# Minibinder variants against cyanophage baseplate Pam3 plug gp18

The target is the cyanophage baseplate Pam3 plug gp18 domain-containing protein.

Target sequence: MDYITIAVPDMNDSFSRVVLNGTAYLMRFTWNDTAQRWMWGLYTTDRTAIIEGVKVVPSFPINLPYGHLELPAGAFGAISELEAVGRQDFLNGNAQFVFMAAQQ

Starting binder sequence: SNLQKFEPKQLKGLIRMAANFLKFYSGPEYADVSKSFIRIMKVNGVSDEKIEETIKSAPPEKREEVRKLWEEVKAE

Structure prediction before any mutation:
């Protein structure tokens, strides 16, 4: 499998357990109502932050500036033809959050 | 088991994300992740012509590498 689809809970702030490249993490999605955008973060399972507060930009690998961090090898992002990912856009299917794994 | 397909309305977004990755990523997983994007586009029914257009987003120094990855995916 070259990618996984990650469910974004219908909540303004959530932590979900995901397995990326065989390692478990907590993935955080936060709706910033003032900025009208989703924010993304990744944590170890003991809730230590690896990265926090990344803007979810549609169809752009949001991990690009952070190659210095110990993120799983691959690309994270919201697949969407929209110009901005709205509060309901994961739920209604207009956006789909994915992790595209590096192929070994 | 089977590859999960994107909805037809998401195909433009997939193509756009692939183009952005090819253009801007500079990390060590470039080849492996690029090949994954190319394969996923093909499996989801993106035409060979559109994939060829998309991989032109790669910068000049990556172009030969990305073309080789595309040939490998086509041979699958």
């Amino acid at each position: 499998m070259d990618y996984i689809t990650i469910a974004v809970p219908d909540m303004n702030d959530s932590f979900s357990r995901v397995v990326l490249n065989g390692t478990a993490y907590l993935m955080r999605f936060t709706w910033n109502d003032t900025a009208q955008r989703w924010m993304w973060g990744l944590y170890t399972t003991d809730r230590t932050a690896i990265i926090e507060g990344v803007k979810v930009v549609p169809s752009f690998p949001i991990n690009l500036p952070y190659g210095h961090l110990e993120l799983p090898a691959g690309a994270f992002g919201a697949i969407s033809e929209l110009e901005a990912v709205g509060r309901q856009d994961f739920l209604n299917g207009n956006a789909q959050f994915v992790f595209m794994a590096a192929q070994q | 088991s089977n590859l999960q397909k994107f909805e037809p309305k998401q195909l433009k977004g997939l193509i756009r994300m692939a183009a952005n990755f090819l253009k801007f990523y500079s990390g060590p997983e470039y080849a492996d992740v690029s090949k994954s994007f190319i394969r996923i586009m093909k499996v989801n029914g993106v035409s060979d012509e559109k994939i060829e257009e998309t991989i032109k987003s790669a910068p000049p120094e990556k172009r030969e590498e990305v073309r080789k990855l595309w040939e490998e995916v086509k041979a699958e």

All structures and outcomes here are computed rather than measured, so experiments could show different effects on binding.

## Round 1: R16K

Binder Arg16, in helix 1, rests against target Ser59 and hydrogen-bonds to the backbone of Ser80 and Leu82. The lysine variant scores level with the starting design, which remains the incumbent. Lys16 keeps only the Ser59 contact, but small gains elsewhere may offset the lost bonds.

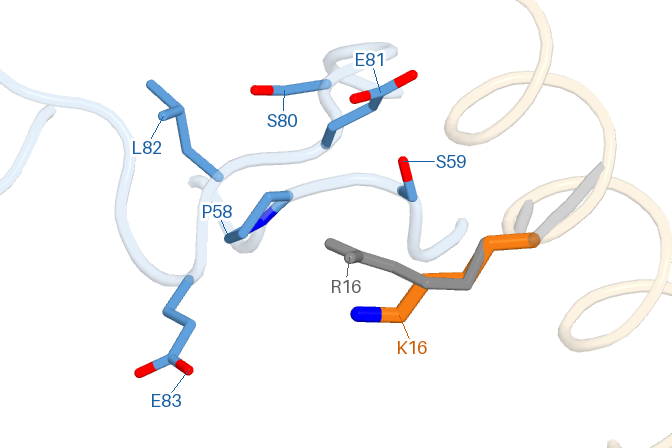
R16K beside target Ser59, Ser80 and Leu82, with the old side chain gray, the new one orange and target residues blue. In every panel, a dashed line is a polar contact in that particular model; some don't hold up in repeat predictions, and the text doesn't count them.

## Round 2: K9L

Binder Lys9, in helix 1, only grazes target Glu81 and the Asn92 to Asn94 stretch. Leucine makes no appreciable difference and is not kept. It finds no stable partner, so the position appears to contribute little either way.

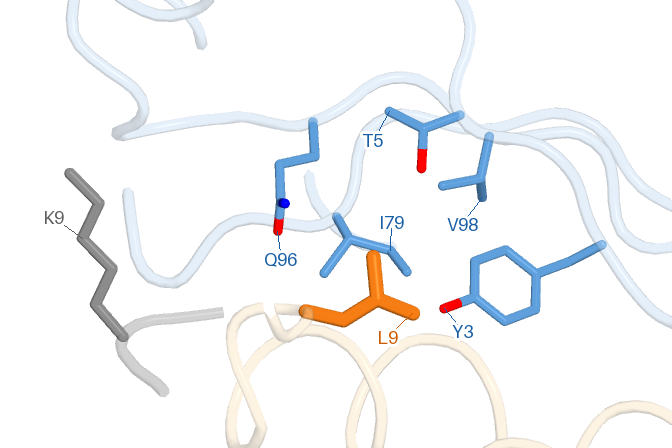
K9L, with the old binder overlaid on the new pose, and target Tyr3, Ile79 and Gln96.

## Round 3: Q4E/G13Q/E29D

In the binder, loop residue Gln4 bonds to target Tyr3 and Thr5, the Gly13 backbone in helix 1 bonds to Ser59, and Glu29 in helix 2 touches Ala73 and Ala102. The variant scores far below the incumbent. Glu4 loses Thr5, Gln13 presses against target Ser59, Ser80 and Glu81, and Asp29 trades Ala102 for the Gly74 backbone. Crowding at position 13 is plausible, though not isolated.

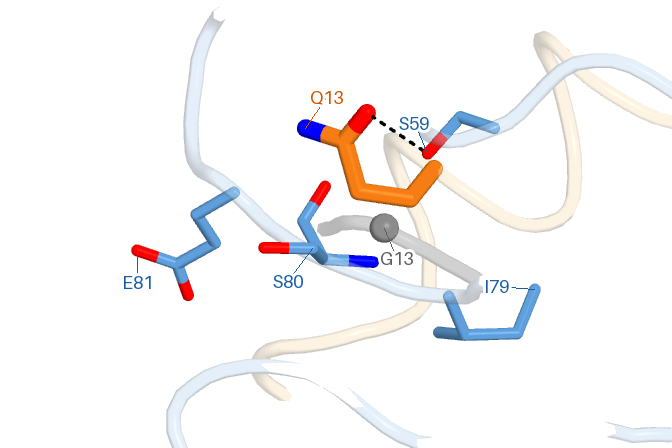
G13Q with target Ser59, Ile79, Ser80 and Glu81.

## Round 4: F21Y/E29K/F37N

Binder Phe21 in helix 1 covers target Pro61 and Ala75, while in helix 2 Glu29 meets Ala73 and Ala102, and Phe37 meets Ala75 and Met100. This set scores below the incumbent. Tyr21 keeps its partners, Lys29 retains only Ala102, and Asn37 hardly reaches Met100. Lost hydrophobic cover may matter, but any of the mutations could contribute.

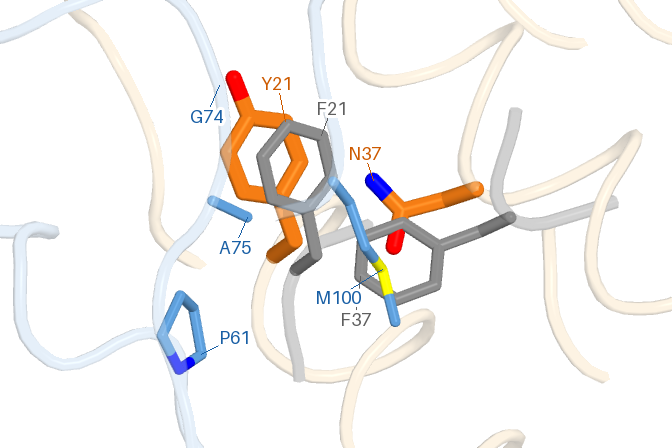
F21Y/F37N with target Pro61, Gly74, Ala75 and Met100.

## Round 5: F6W/K12T/F24W

Binder loop residue Phe6 lies against target Tyr3, Ile79, Gln96 and Val98. In helix 1, Lys12 touches target Glu81 and Phe24 touches Phe60. The combination scores above the incumbent and replaces it. Trp6 contacts Ile79 and Tyr3, now hydrogen-bonding to the latter, Thr12 stays on Glu81, and Trp24 spans Phe60 and Leu64. Tryptophan's larger ring and NH donor may help, though no single mutation can take the credit.

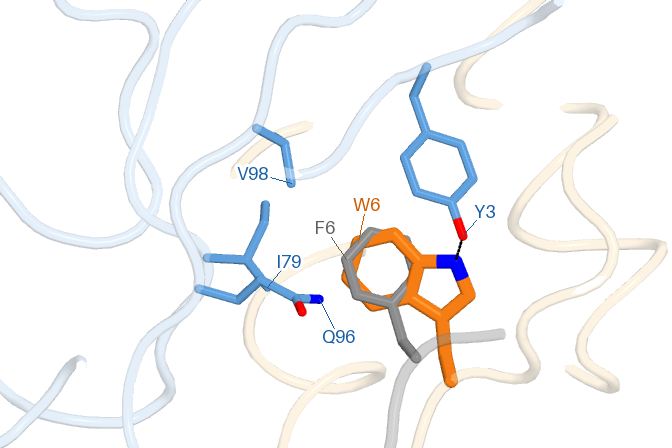
F6W with target Tyr3, Ile79, Gln96 and Val98.

## Round 6: E29Q

Binder Glu29 now touches target Ala73. With glutamine, the design scores below the incumbent. Gln29 keeps that contact and adds a hydrogen bond to the target's Gly74 backbone, so its contacts do not explain the drop. The negative charge may be useful.

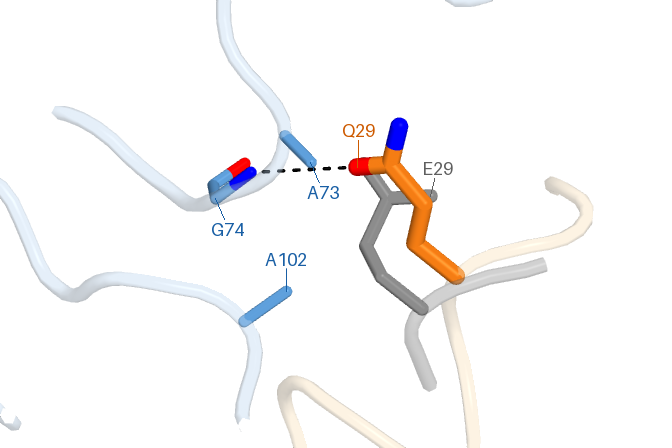
E29Q with target Ala73, Gly74 and Ala102.

## Round 7: S36N

In helix 2, binder Ser36 touches target Asp2 and bonds to the Ala101 backbone. The result is roughly a tie, and serine stays. Asn36 preserves the bond while leaning on target Met100, suggesting that either small polar residue serves.

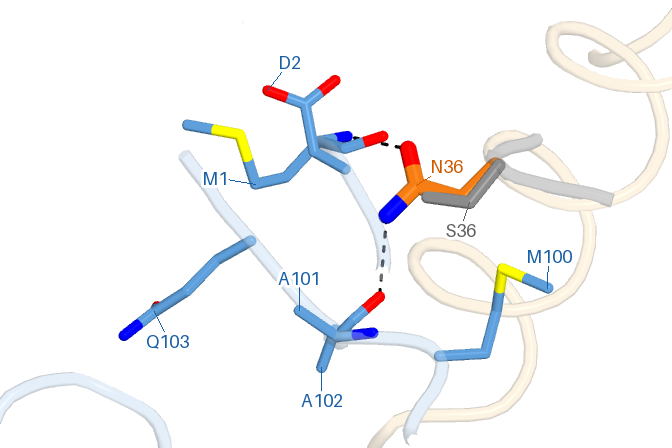
S36N with target Asp2, Met100 and Ala101.

## Round 8: N20W

Binder Asn20, in helix 1, bonds to the backbone of target Ser59 and touches Phe60. Tryptophan scores above the incumbent and is carried forward. Trp20 gives up the bond and lies across Phe60 and Pro61. A broad ring plausibly suits this nonpolar loop surface, although accompanying changes, such as binder Gln10 bonding to target Gln96, may also count.

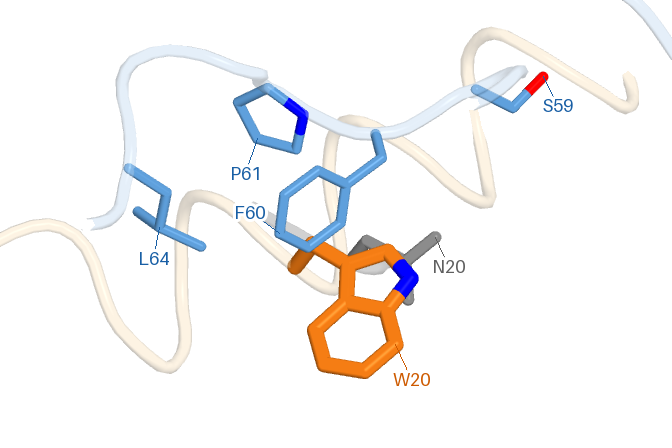
N20W with target Ser59, Phe60, Pro61 and Leu64.

## Round 9: L14V

Binder Leu14, in helix 1, contacts target Met100. Valine scores on a par with it and is not adopted. Val14 meets target Ile79 instead, apparently exchanging one hydrophobic contact for a comparable one.

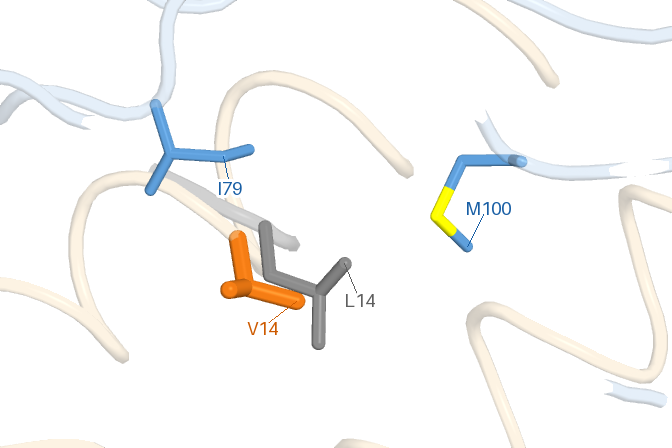
L14V with target Ile79 and Met100.

## Round 10: W24Y

Binder Trp24 sits on target Leu64. The tyrosine variant scores about even with the incumbent, which stays. Tyr24 makes the same contact, so the smaller aromatic ring seems sufficient.

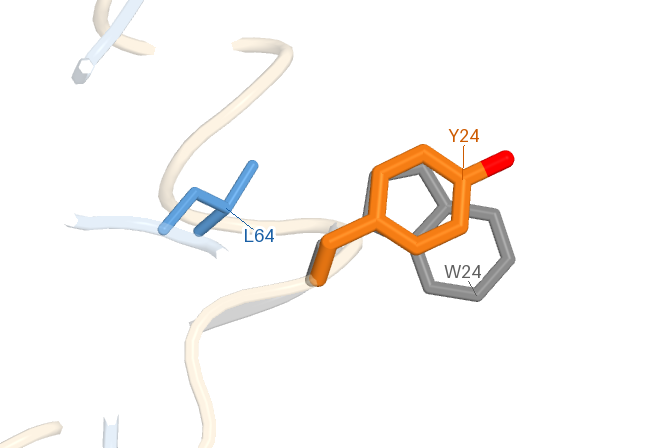
W24Y with target Leu64.

## Round 11: L14A/F21I/F37R

Binder Leu14 touches target Met100, Phe21 touches Ala75, and Phe37 touches both. Together the mutations score far below the incumbent. The binder cannot be placed reliably, leaving its new contacts unknown. Shrinking hydrophobic side chains while adding a charge probably undermines the nonpolar interface or the binder's fold.

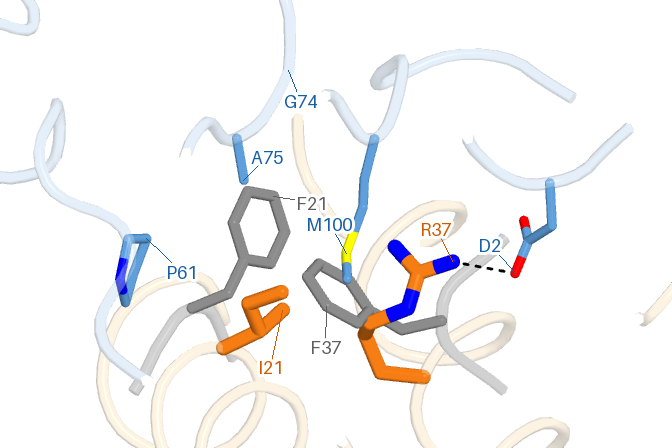
F21I/F37R with target Pro61, Ala75 and Met100.

## Round 12: W6L

Binder Trp6 hydrogen-bonds to target Tyr3 and nestles against it and Ile79. Leucine scores below the incumbent. Leu6 merely brushes target Tyr3 and Gln96, which suggests that the indole's reach, its hydrogen bond or both are valuable.

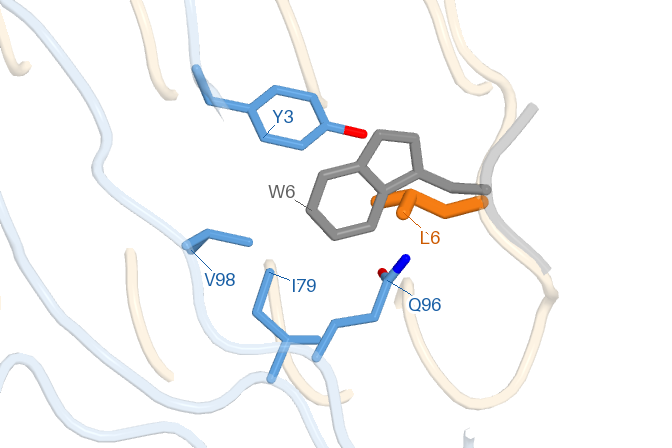
W6L with target Tyr3, Ile79, Gln96 and Val98.

## Round 13: W20K

Binder Trp20 covers target Phe60 and Pro61. Lysine scores about the same, so tryptophan remains. Lys20 lies along Phe60 and restores the bond to the target's Ser59 backbone. A long chain with a polar tip can apparently stand in for the ring.

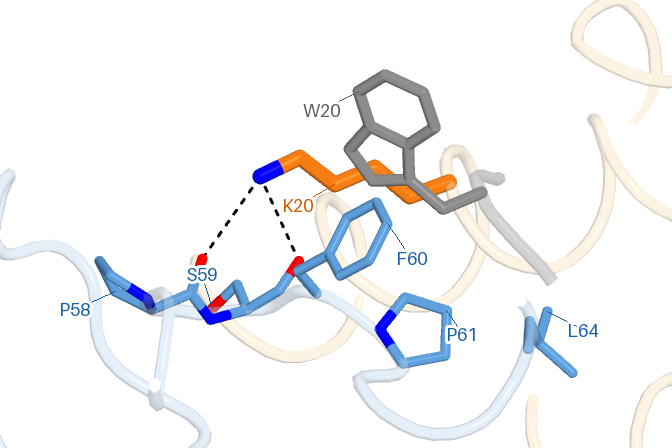
W20K with target Ser59, Phe60 and Pro61.

## Round 14: T12R

Binder Thr12 has no lasting target contact at this stage. The arginine variant scores above the incumbent and takes its place. Arg12 forms a salt bridge with target Glu81, and the likely advantage is a positive side chain long enough to reach that carboxylate.

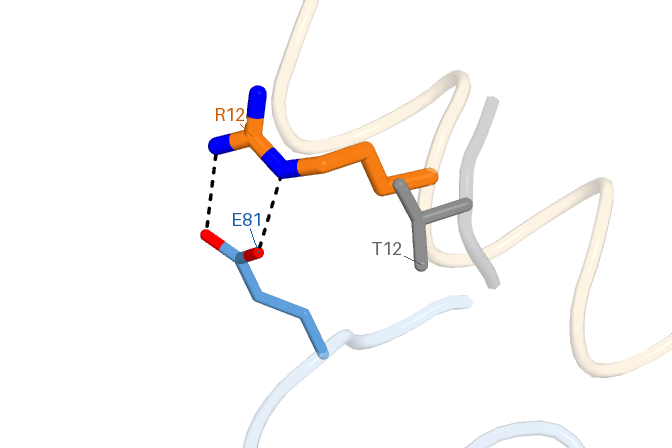
T12R with target Glu81.

## Round 15: W6L/G13S/W20N

Binder Trp6 engages target Tyr3 and Ile79, Gly13 bonds to Ser59, and Trp20 covers Phe60 and Pro61. The design scores far below the incumbent. Leu6 retains only Tyr3 packing, Ser13 bonds to Ser59 and Ser80 while touching Ile79, and Asn20 returns to Ser59 and Phe60. W6L is already unfavorable alone. Ser13 may also displace binder Arg16, which loses its bonds to target Ser80 and Glu81.

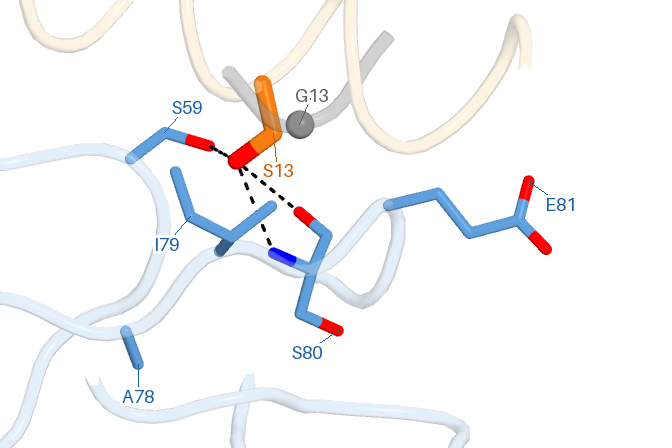
G13S with target Ser59, Ile79, Ser80 and Glu81.

## Round 16: R16Y

Binder Arg16 touches target Ser59 and bonds to the backbone of Ser80, Glu81 and Leu82. Replacing it with tyrosine scores below the incumbent. Tyr16 only skims Ser59, probably because a rigid, neutral ring cannot reach backbone carbonyls as a flexible arginine does.

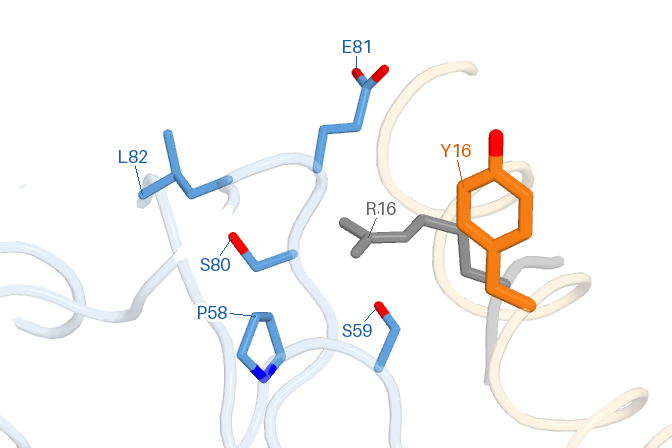
R16Y with target Ser59, Ser80, Glu81 and Leu82.

## Round 17: Q10S/F21E/D32N

In helix 1, binder Gln10 bonds to target Gln96 and Phe21 sits among Pro61, Leu64 and Ala75. Binder Asp32, in helix 2, engages Ala102 and Gln103. This variant scores far below the incumbent. The binder shifts, Ser10 and Asn32 nearly lose contact, and Glu21 bonds to target Asn63 while staying against Pro61 and Ala75. A charge on that nonpolar patch is a likely cost, though it is not tested alone.

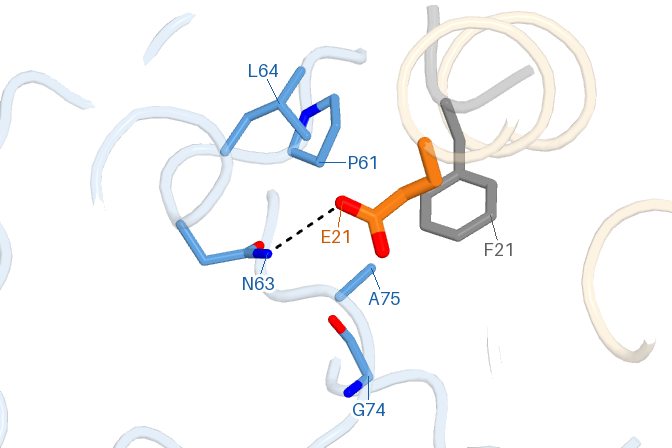
F21E with target Pro61, Asn63, Leu64 and Ala75.

## Round 18: K9R/W20N/I40V

Binder Lys9 now bonds to target Asn94, Trp20 covers Phe60 and Pro61, and Ile40 in helix 2 meets Tyr3 and Met100. The set scores level with the incumbent and is not kept. Arg9 keeps Asn94 and adds Glu81, Asn20 trades Pro61 for the Ser59 backbone, and Val40 touches Asp2 and Tyr3. Either Trp20 matters less in this background or the other mutations compensate.

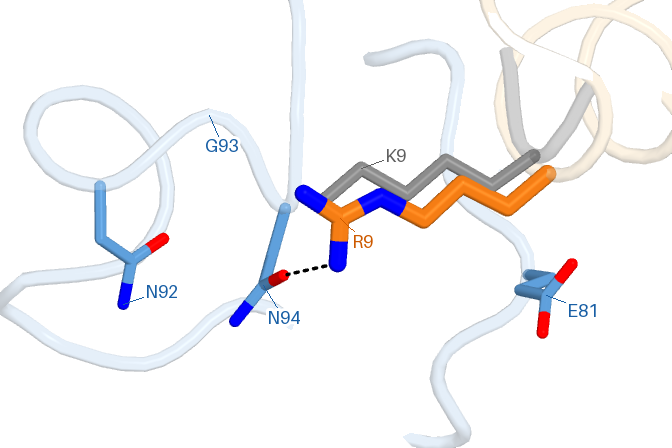
K9R with target Glu81, Asn92, Gly93 and Asn94.

## Round 19: Y30A

Binder Tyr30, in helix 2, makes only glancing contact with target Leu64. Alanine scores far below the incumbent. Ala30 has no consistent target partner, and binder Arg16 loses its bonds to target Glu81 and Leu82. Direct contact cannot explain so large a drop, so Tyr30 may brace the binder's own helices.

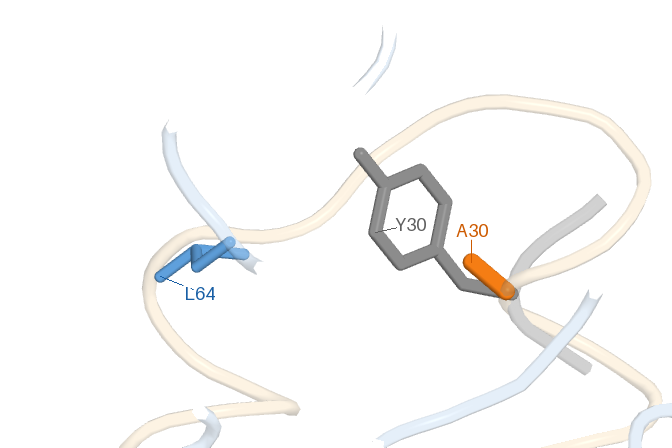
Y30A with target Leu64.

## The final design

The best design is the round 14 variant, which scores far above the start and has a confidently predicted interface. Its net mutations are F6W/K12R/N20W/F24W.

Final binder sequence: SNLQKWEPKQLRGLIRMAAWFLKWYSGPEYADVSKSFIRIMKVNGVSDEKIEETIKSAPPEKREEVRKLWEEVKAE

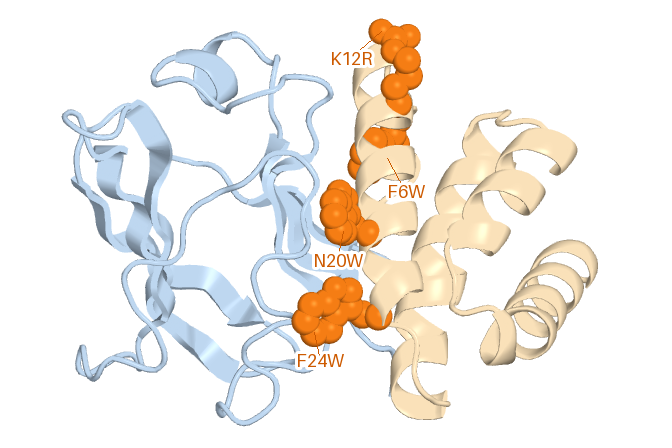
The final complex, with the target pale blue, the binder pale orange and side chains that differ from the start as orange spheres.

## What this target wants

The predictions favor a hydrophobic center, with binder Leu14, Met17, Phe21, Val33, Phe37 and Ile40 covering the target surface around Pro61, Ala75, Ile79 and Met100. Valine also serves at position 14, while the roles of Met17 and Val33 rest on modelled contacts alone. At the edges, they favor tryptophan at binder position 6 against target Tyr3, tryptophan or lysine at 20 against Phe60, and tryptophan or tyrosine at 24 against Leu64.

Among polar binder residues, the favored choices are Arg12 for target Glu81, Arg16 for the Ser80 to Leu82 backbone, and glutamate over glutamine at position 29. Lysine at 16 is tolerated in the starting design, and positions 9 and 36 accept the substitutions tried.

The predictions disfavor leucine at binder position 6, tyrosine at 16 and especially alanine at 30, despite its scant target contact. Adding a side chain at Gly13 or placing charged or strongly polar residues at 21 and 37 also looks unfavorable, though that evidence comes only from combined mutations.